# Design review of an antibody Fv against a rosid ACT domain-containing protein

Target, an ACT domain-containing protein from rosids: MELFRPLRVAVVSRGPDTELLVANPVELSGRGRPLVFHDITLALKNLNIQIFSVEIGRHMIRDREWEVYRILLEEGDSHHVSRNMIEEGVRKLLMGWE

Starting Fv, with heavy (H:) and light (L:) chains each numbered sequentially: VH: EVQLVESGGGLVQPGGSLRLSCAASGFTLNDVAMHWVRQAPGKGLEWVASIFVPLNFTSYADSVKGRFTISADTSKNTAYLQMNSLRAEDTAVYYCARSDDPDDNFNPSTQTFDYWGQGTLVTVSS VL: DIQMTQSPSSLSASVGDRVTITCRASQSISNELAWYQQKPGKAPKLLIYSASSLQSGVPSRFSGSRSGTDFTLTISSLQPEDFATYYCQQTYSVTTFGQGTKVEIK

All structures and binding outcomes here were computed, with no measurements behind them.

1. The H:Phe57→Val/H:Pro102→Ile/L:Ser93→Leu variant was predicted to bind tighter than the starting design. H:Val57 kept target Val12 but gave up Glu19 and Leu21 (unprefixed residues are the target's). H:Ile102 and L:Leu93 turned glancing contacts into packing against Arg62 and Asn84, respectively, and H:Asp104 gained a salt bridge to Arg8. These gains may have outweighed the lost ring. The variant became the working design.

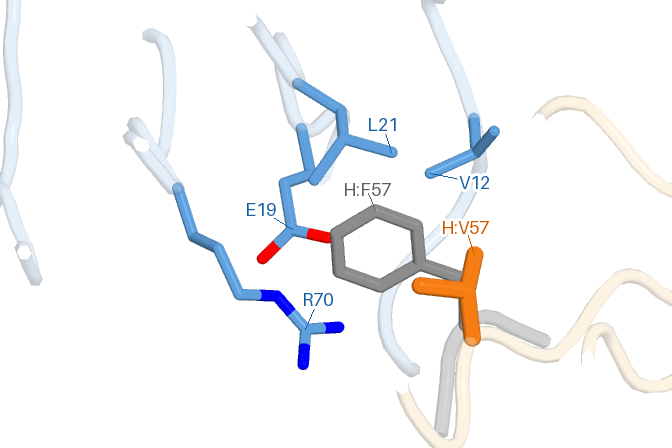
H:Phe57→Val is shown with the old side chain gray, the new one orange, and target Val12, Glu19, Leu21 and Arg70 blue. Only one of the repeated predictions is pictured each time, with dashes for its possible hydrogen bonds; some don't hold up in repeat predictions, and the text doesn't count them.

2. H:Pro54→Met/H:Val57→Phe/L:Leu93→Tyr seemed to hurt predicted binding badly. The replaced residues had rested on Ile61, Val12 and Asn84, respectively, and the variant could not be placed reliably. Phenylalanine had already fitted at H:57, so suspicion fell on the other mutations, particularly the loss of a proline that may have shaped CDR-H2.

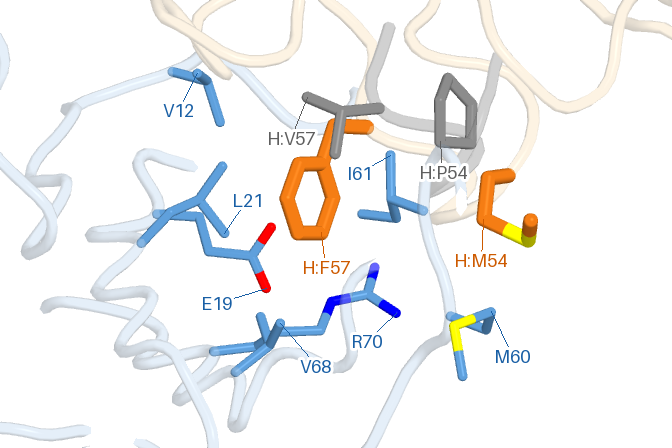
H:Val57→Phe and H:Pro54→Met are shown with target Val12, Leu21 and Ile61.

3. The H:Val57→Phe/H:Thr58→Pro/L:Val94→Glu variant was a stronger predicted binder than the working design. The restored ring covered Ala10, Val12, Glu19 and Leu21 on the target's strands, where valine had reached only Val12. H:Pro58 lay against Arg14, whereas threonine had grazed Ser13, and L:Glu94 came just within reach of Ser13 and Arg83. H:Ser59 gained contact with Val12 and H:Lys65 with Ser13, although H:Asp31 lost a hydrogen bond to the Arg62 backbone. Broader coverage plausibly helped, and all three mutations were carried forward.

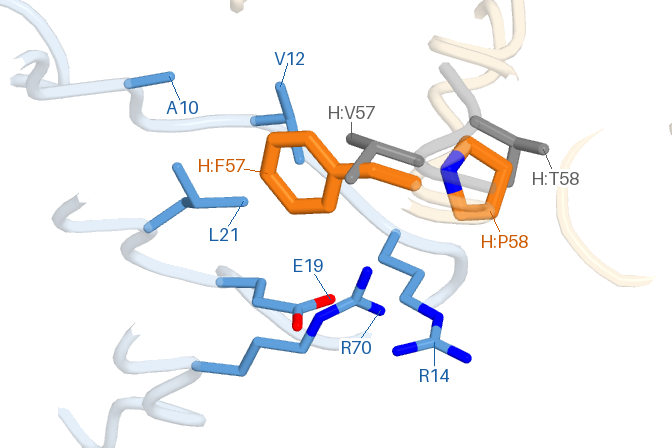
H:Val57→Phe and H:Thr58→Pro are shown with target Ala10, Val12, Arg14, Glu19 and Leu21.

4. When H:Phe57→Val/H:Pro108→Trp/L:Leu93→Glu was introduced into the working design, predicted binding was greatly weakened. No dependable pose emerged. Valine had been tolerated at H:57, which pointed toward the bulky tryptophan replacing a proline beside Val12, or the charge replacing leucine against Asn84.

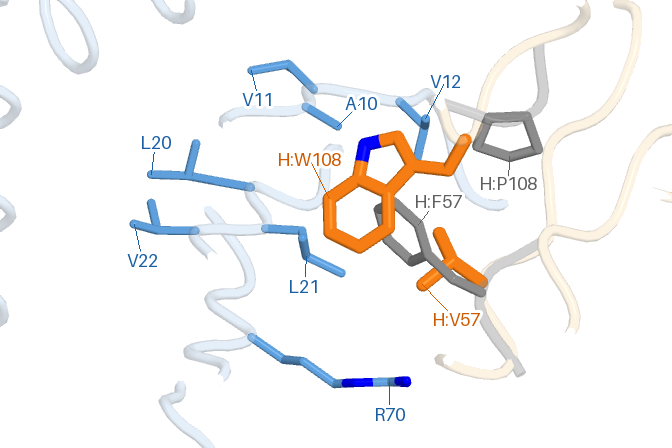
H:Phe57→Val and H:Pro108→Trp are overlaid on the earlier pose beside target Ala10, Val12 and Leu21.

5. Per the model, H:Asn56→Ala/H:Pro58→Thr/L:Glu94→Pro probably impaired recognition severely. H:Ala56 lost a faint contact with Arg70, H:Thr58 traded Arg14 packing for a hydrogen bond to the Ser13 backbone, and L:Pro94 brushed only Arg83. H:Leu55 also left Leu21, suggesting that CDR-H2 sat less snugly.

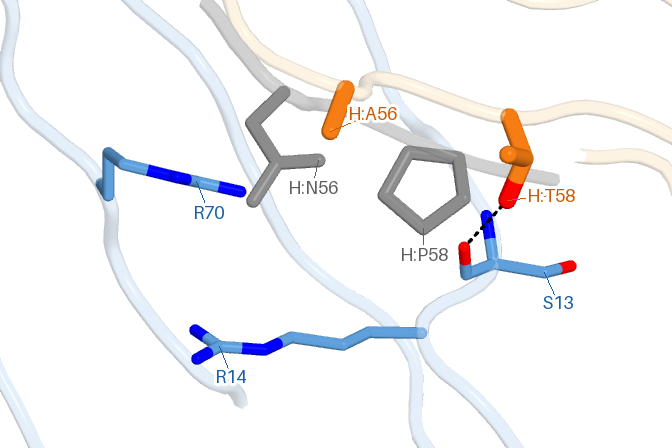
H:Pro58→Thr and H:Asn56→Ala are shown with target Ser13, Arg14 and Arg70.

6. Modelled binding after H:Pro54→Asn/H:Phe57→Glu/H:Ser109→Glu moved sharply downward from the working design. Proline had covered Ile61, phenylalanine the patch around Val12, and serine the edge of Val12. The new contacts were uncertain, but putting polar groups on this largely nonpolar surface, including an acid near Glu19, was a plausible cost.

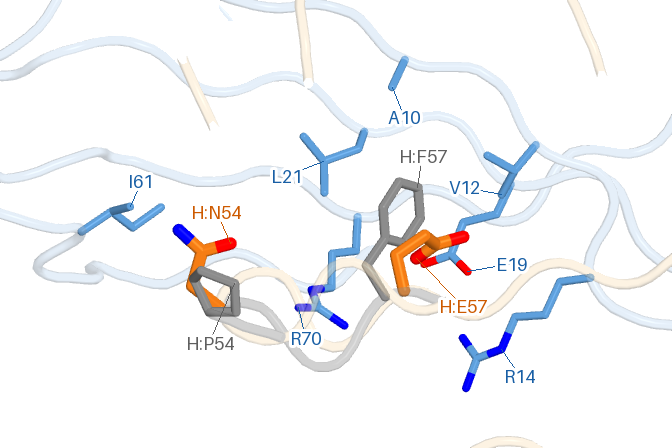
H:Phe57→Glu and H:Pro54→Asn are overlaid on the earlier pose beside target Val12, Glu19 and Ile61.

7. The H:Asp31→Tyr/H:Pro58→Thr/L:Thr95→Ser variant was predicted to bind far more weakly than the working design. H:Tyr31 lost the aspartate's packing and backbone hydrogen bond with Arg62, H:Thr58 lost Arg14, and neither residue at L:95 engaged the target. The pose shifted, H:Lys65 left Ser13, and H:Asp100 lost its backbone bond to Arg62. Loosening at two separate target loops probably contributed.

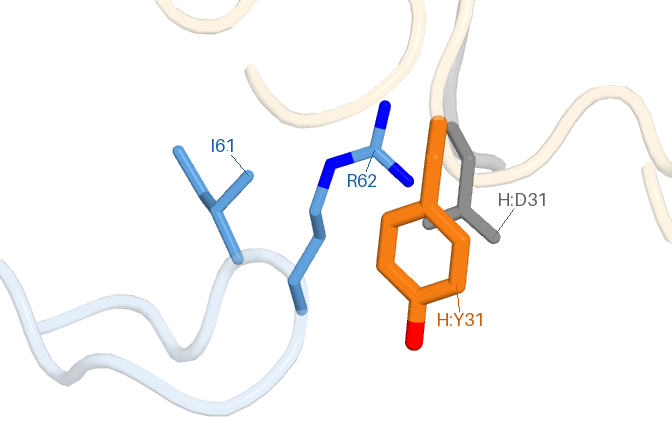
H:Asp31→Tyr is shown with target Ile61 and Arg62.

8. H:Leu55→Ser/H:Asp103→Val/H:Asn107→Gln seemed very damaging to predicted binding, and left no trustworthy pose. Serine was probably too small and polar to replace leucine among Leu21, His59, Ile61 and Val68. Valine could not reproduce the aspartate's salt bridge to Arg62, and glutamine may have been too long for the asparagine's hydrogen bond to the Val11 backbone.

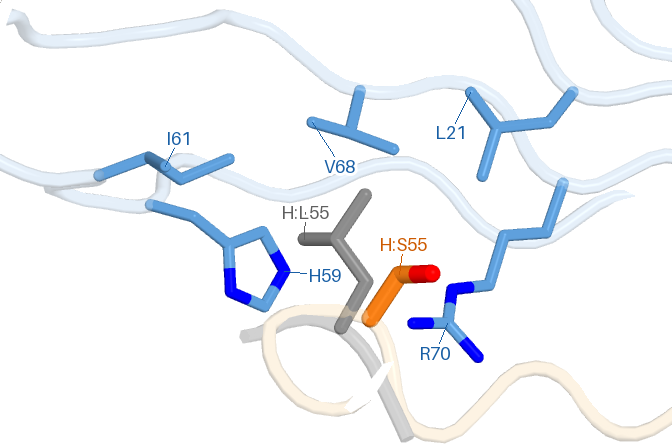
H:Leu55→Ser is overlaid on the earlier pose beside target Leu21, His59, Ile61 and Val68.

9. The H:Leu55→Phe/H:Ile102→Phe/H:Asp104→Ser variant was a much weaker predicted binder than the working design. Packing nevertheless grew: H:Phe55 added Ala23, and H:Phe102 added Leu7, Ile61 and Trp66. H:Ser104 lost a marginal Arg8 contact. Although H:Asp31 gained a salt bridge to Arg62, H:Asp100 lost its backbone bond to that arginine, and H:Asp103 lost its bonds to both Arg8 and Arg62. Extra aromatic surface apparently could not compensate for disturbing the polar network of CDR-H3.

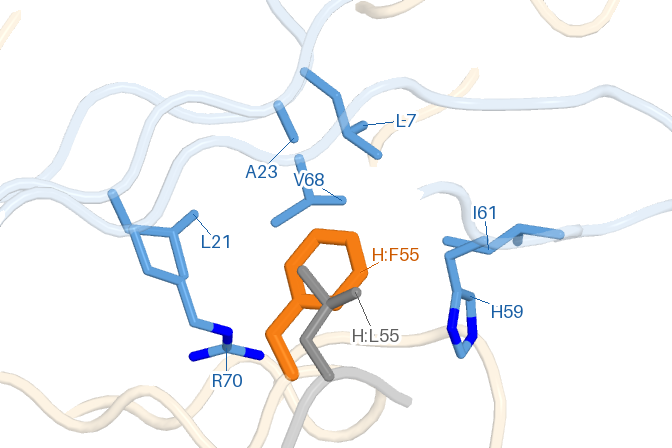
H:Leu55→Phe is shown with target Leu21, Ala23, His59, Ile61 and Val68.

10. When H:Asp31→Tyr/H:Asn56→Thr/H:Phe106→Ile entered the working design, computed binding fell steeply and the pose became uncertain. H:Phe106 had nestled among Arg8, Leu21, Ala23, Ile61 and Trp66, a site that a smaller, branched isoleucine might fill poorly. The mutations at H:Asp31, which had held Arg62, and H:Asn56, which had skimmed Arg70, could also have contributed.

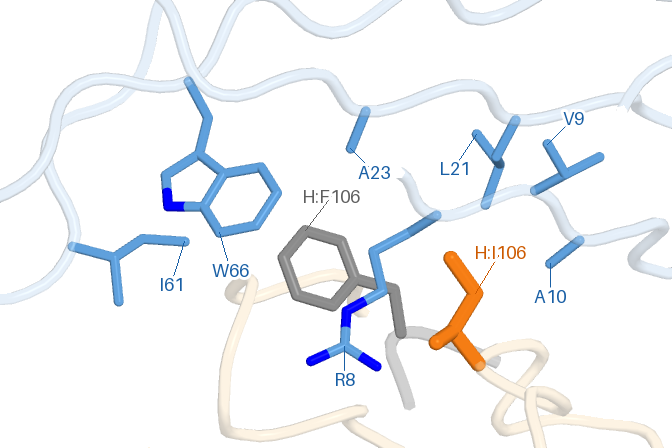
H:Phe106→Ile is shown with target Arg8, Leu21, Ala23, Ile61 and Trp66.

11. Per the model, H:Asp31→Gly/H:Leu55→His/H:Phe106→Trp probably impaired recognition greatly. With no credible pose, only the old contacts offered clues. Glycine removed a side chain beside Arg62, histidine brought polarity to the leucine's mostly hydrophobic site, and tryptophan may have been too large for the space beside Trp66.

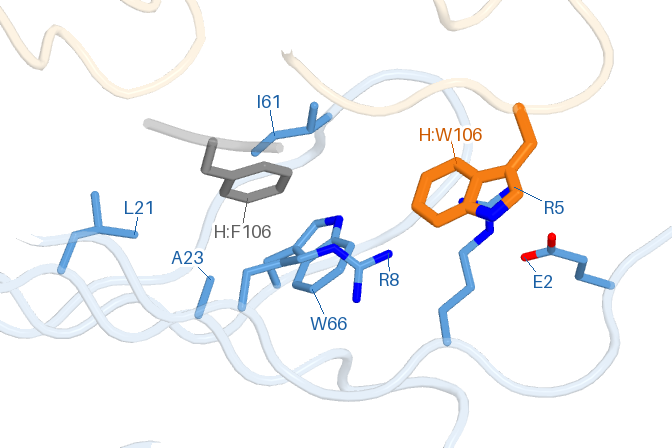
H:Phe106→Trp is overlaid on the earlier pose beside target Arg8, Leu21, Ile61 and Trp66.

12. Modelled binding after L:Glu32→Lys/L:Leu93→Ser moved upward from the working design. Neither residue at L:32 made lasting contact with the target, and L:Ser93 only grazed Asn84, where leucine had packed. H:Phe57 gained Arg70, while H:Lys65 left Ser13. These contacts did not clearly explain the gain. Both mutations joined the working design.

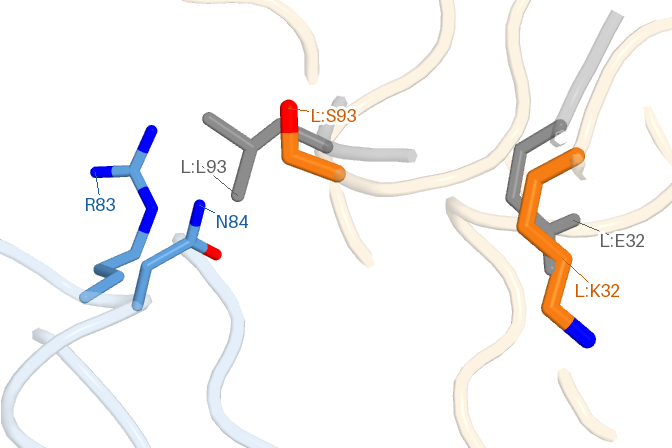
L:Leu93→Ser and L:Glu32→Lys are shown with target Arg83 and Asn84.

13. The H:Asp31→Trp/H:Phe106→Leu variant was predicted to bind far more weakly than the working design, and its placement was unresolved. Leucine kept the hydrophobic character of H:106 without the flat ring, while tryptophan put bulk where aspartate had met Arg62. Either could have been responsible.

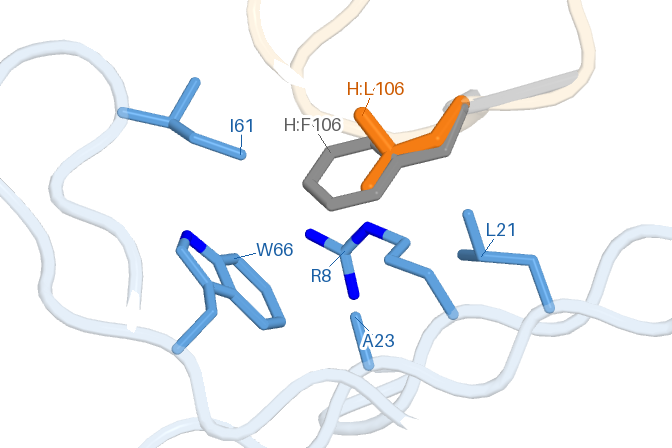
H:Phe106→Leu is overlaid on the earlier pose beside target Leu21, Ala23, Ile61 and Trp66.

14. H:Phe52→Ile/H:Phe57→Leu/H:Asn107→Ile seemed to hurt predicted binding severely, yielding no reliable complex. H:Phe52 had only skimmed Ile61, and an aliphatic residue had been tolerated at H:57. That made H:Asn107 a reasonable suspect, since an isoleucine side chain could not form its hydrogen bond to the Val11 backbone.

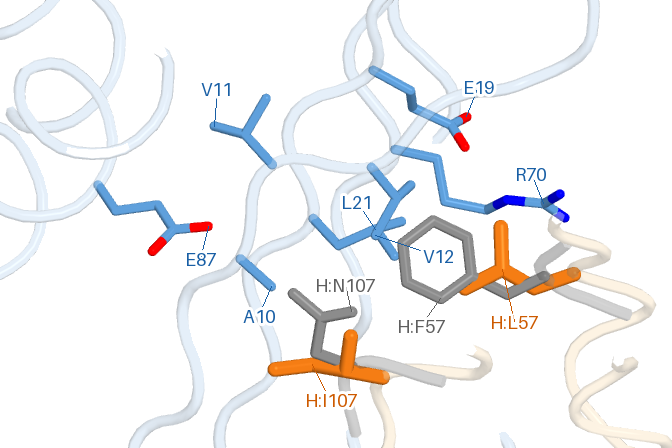
H:Phe57→Leu and H:Asn107→Ile are shown with target Ala10, Val11, Val12 and Leu21.

15. The H:Asp104→Phe/H:Phe106→Leu/L:Tyr92→Glu variant was a much weaker predicted binder than the working design. H:Leu106 kept Arg8 and Leu21 and added Ala10, but lost Ala23, Ile61 and Trp66. H:Phe104 lay against Arg8, Ile61 and Trp66 at the price of the Arg8 salt bridge, so a ring supplied from this position appeared to be a poor substitute. L:Glu92 lost a slight Asn84 contact, and H:Tyr60 lost its hold on Ser13 and Arg14.

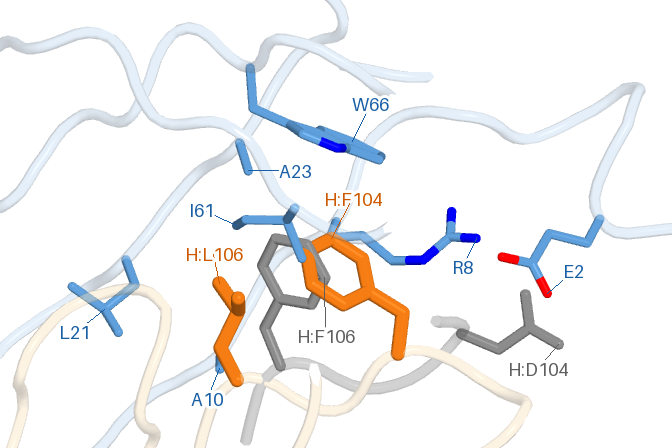
H:Phe106→Leu and H:Asp104→Phe are shown with target Arg8, Leu21, Ile61 and Trp66.

16. When H:Phe57→Ala/H:Pro58→Thr/H:Ile102→Lys was introduced into the working design, predicted binding was left essentially unchanged. H:Ala57 retained only Val12, and H:Lys102 scarcely reached the like-charged Arg62, against which isoleucine had packed. H:Thr58 replaced the proline's by now light contacts with hydrogen bonds to the Ser13 backbone, while H:Asp31 and H:Asp104 gained hydrogen bonds to Arg62 and Arg8, respectively. These may have offset the lost packing. The mutations were not kept.

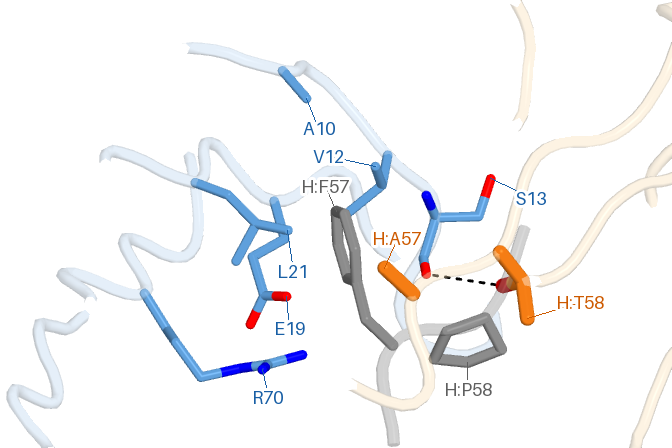
H:Phe57→Ala and H:Pro58→Thr are shown with target Val12, Ser13, Glu19 and Leu21.

The best design came from trial 12 and differed from the start by H:Thr58→Pro/H:Pro102→Ile/L:Glu32→Lys/L:Val94→Glu. It was predicted to bind far better than the starting Fv, with a confidently modelled interface.

Final design: VH: EVQLVESGGGLVQPGGSLRLSCAASGFTLNDVAMHWVRQAPGKGLEWVASIFVPLNFPSYADSVKGRFTISADTSKNTAYLQMNSLRAEDTAVYYCARSDDIDDNFNPSTQTFDYWGQGTLVTVSS VL: DIQMTQSPSSLSASVGDRVTITCRASQSISNKLAWYQQKPGKAPKLLIYSASSLQSGVPSRFSGSRSGTDFTLTISSLQPEDFATYYCQQTYSETTFGQGTKVEIK

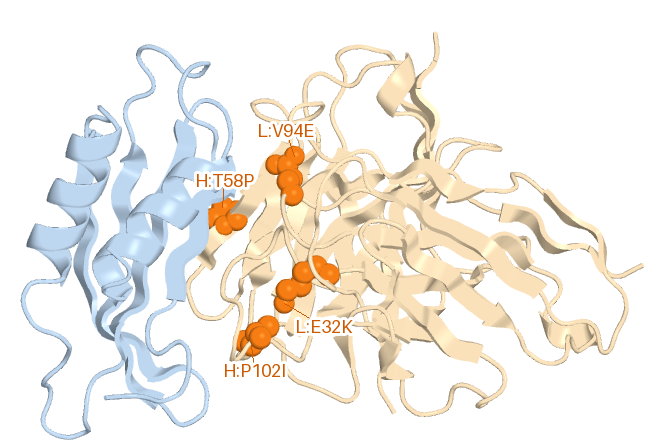
The final complex is shown with the target pale blue, the binder pale orange and side chains that differ from the start as orange spheres.

The predictions favored an interface carried by CDR-H2 and CDR-H3, with hydrophobic side chains fitted to the target's strands: proline at H:54 against Ile61, leucine at H:55 among Leu21, Ile61 and Val68, and phenylalanine at H:106 reaching Ala23 and Trp66. Around that core, they favored aspartates at H:31, H:100, H:103 and H:104 to engage Arg62 and Arg8, and asparagine at H:107 to bond to the Val11 backbone.

There was more latitude at the edges. Phenylalanine at H:57 covered the most surface, but valine and alanine were tolerated alongside other mutations, as were threonine at H:58 and lysine at H:102. L:93 accepted serine or leucine, and glutamate at L:94 supplied a salt bridge to Arg83 in the final model.

Because mutations always came in groups, each preference remained an inference. The predictions disfavored variants that resized H:Phe106, replaced H:Pro54, H:Leu55 or H:Asn107, or gave up the aspartates facing the arginines, even when hydrophobic contact increased.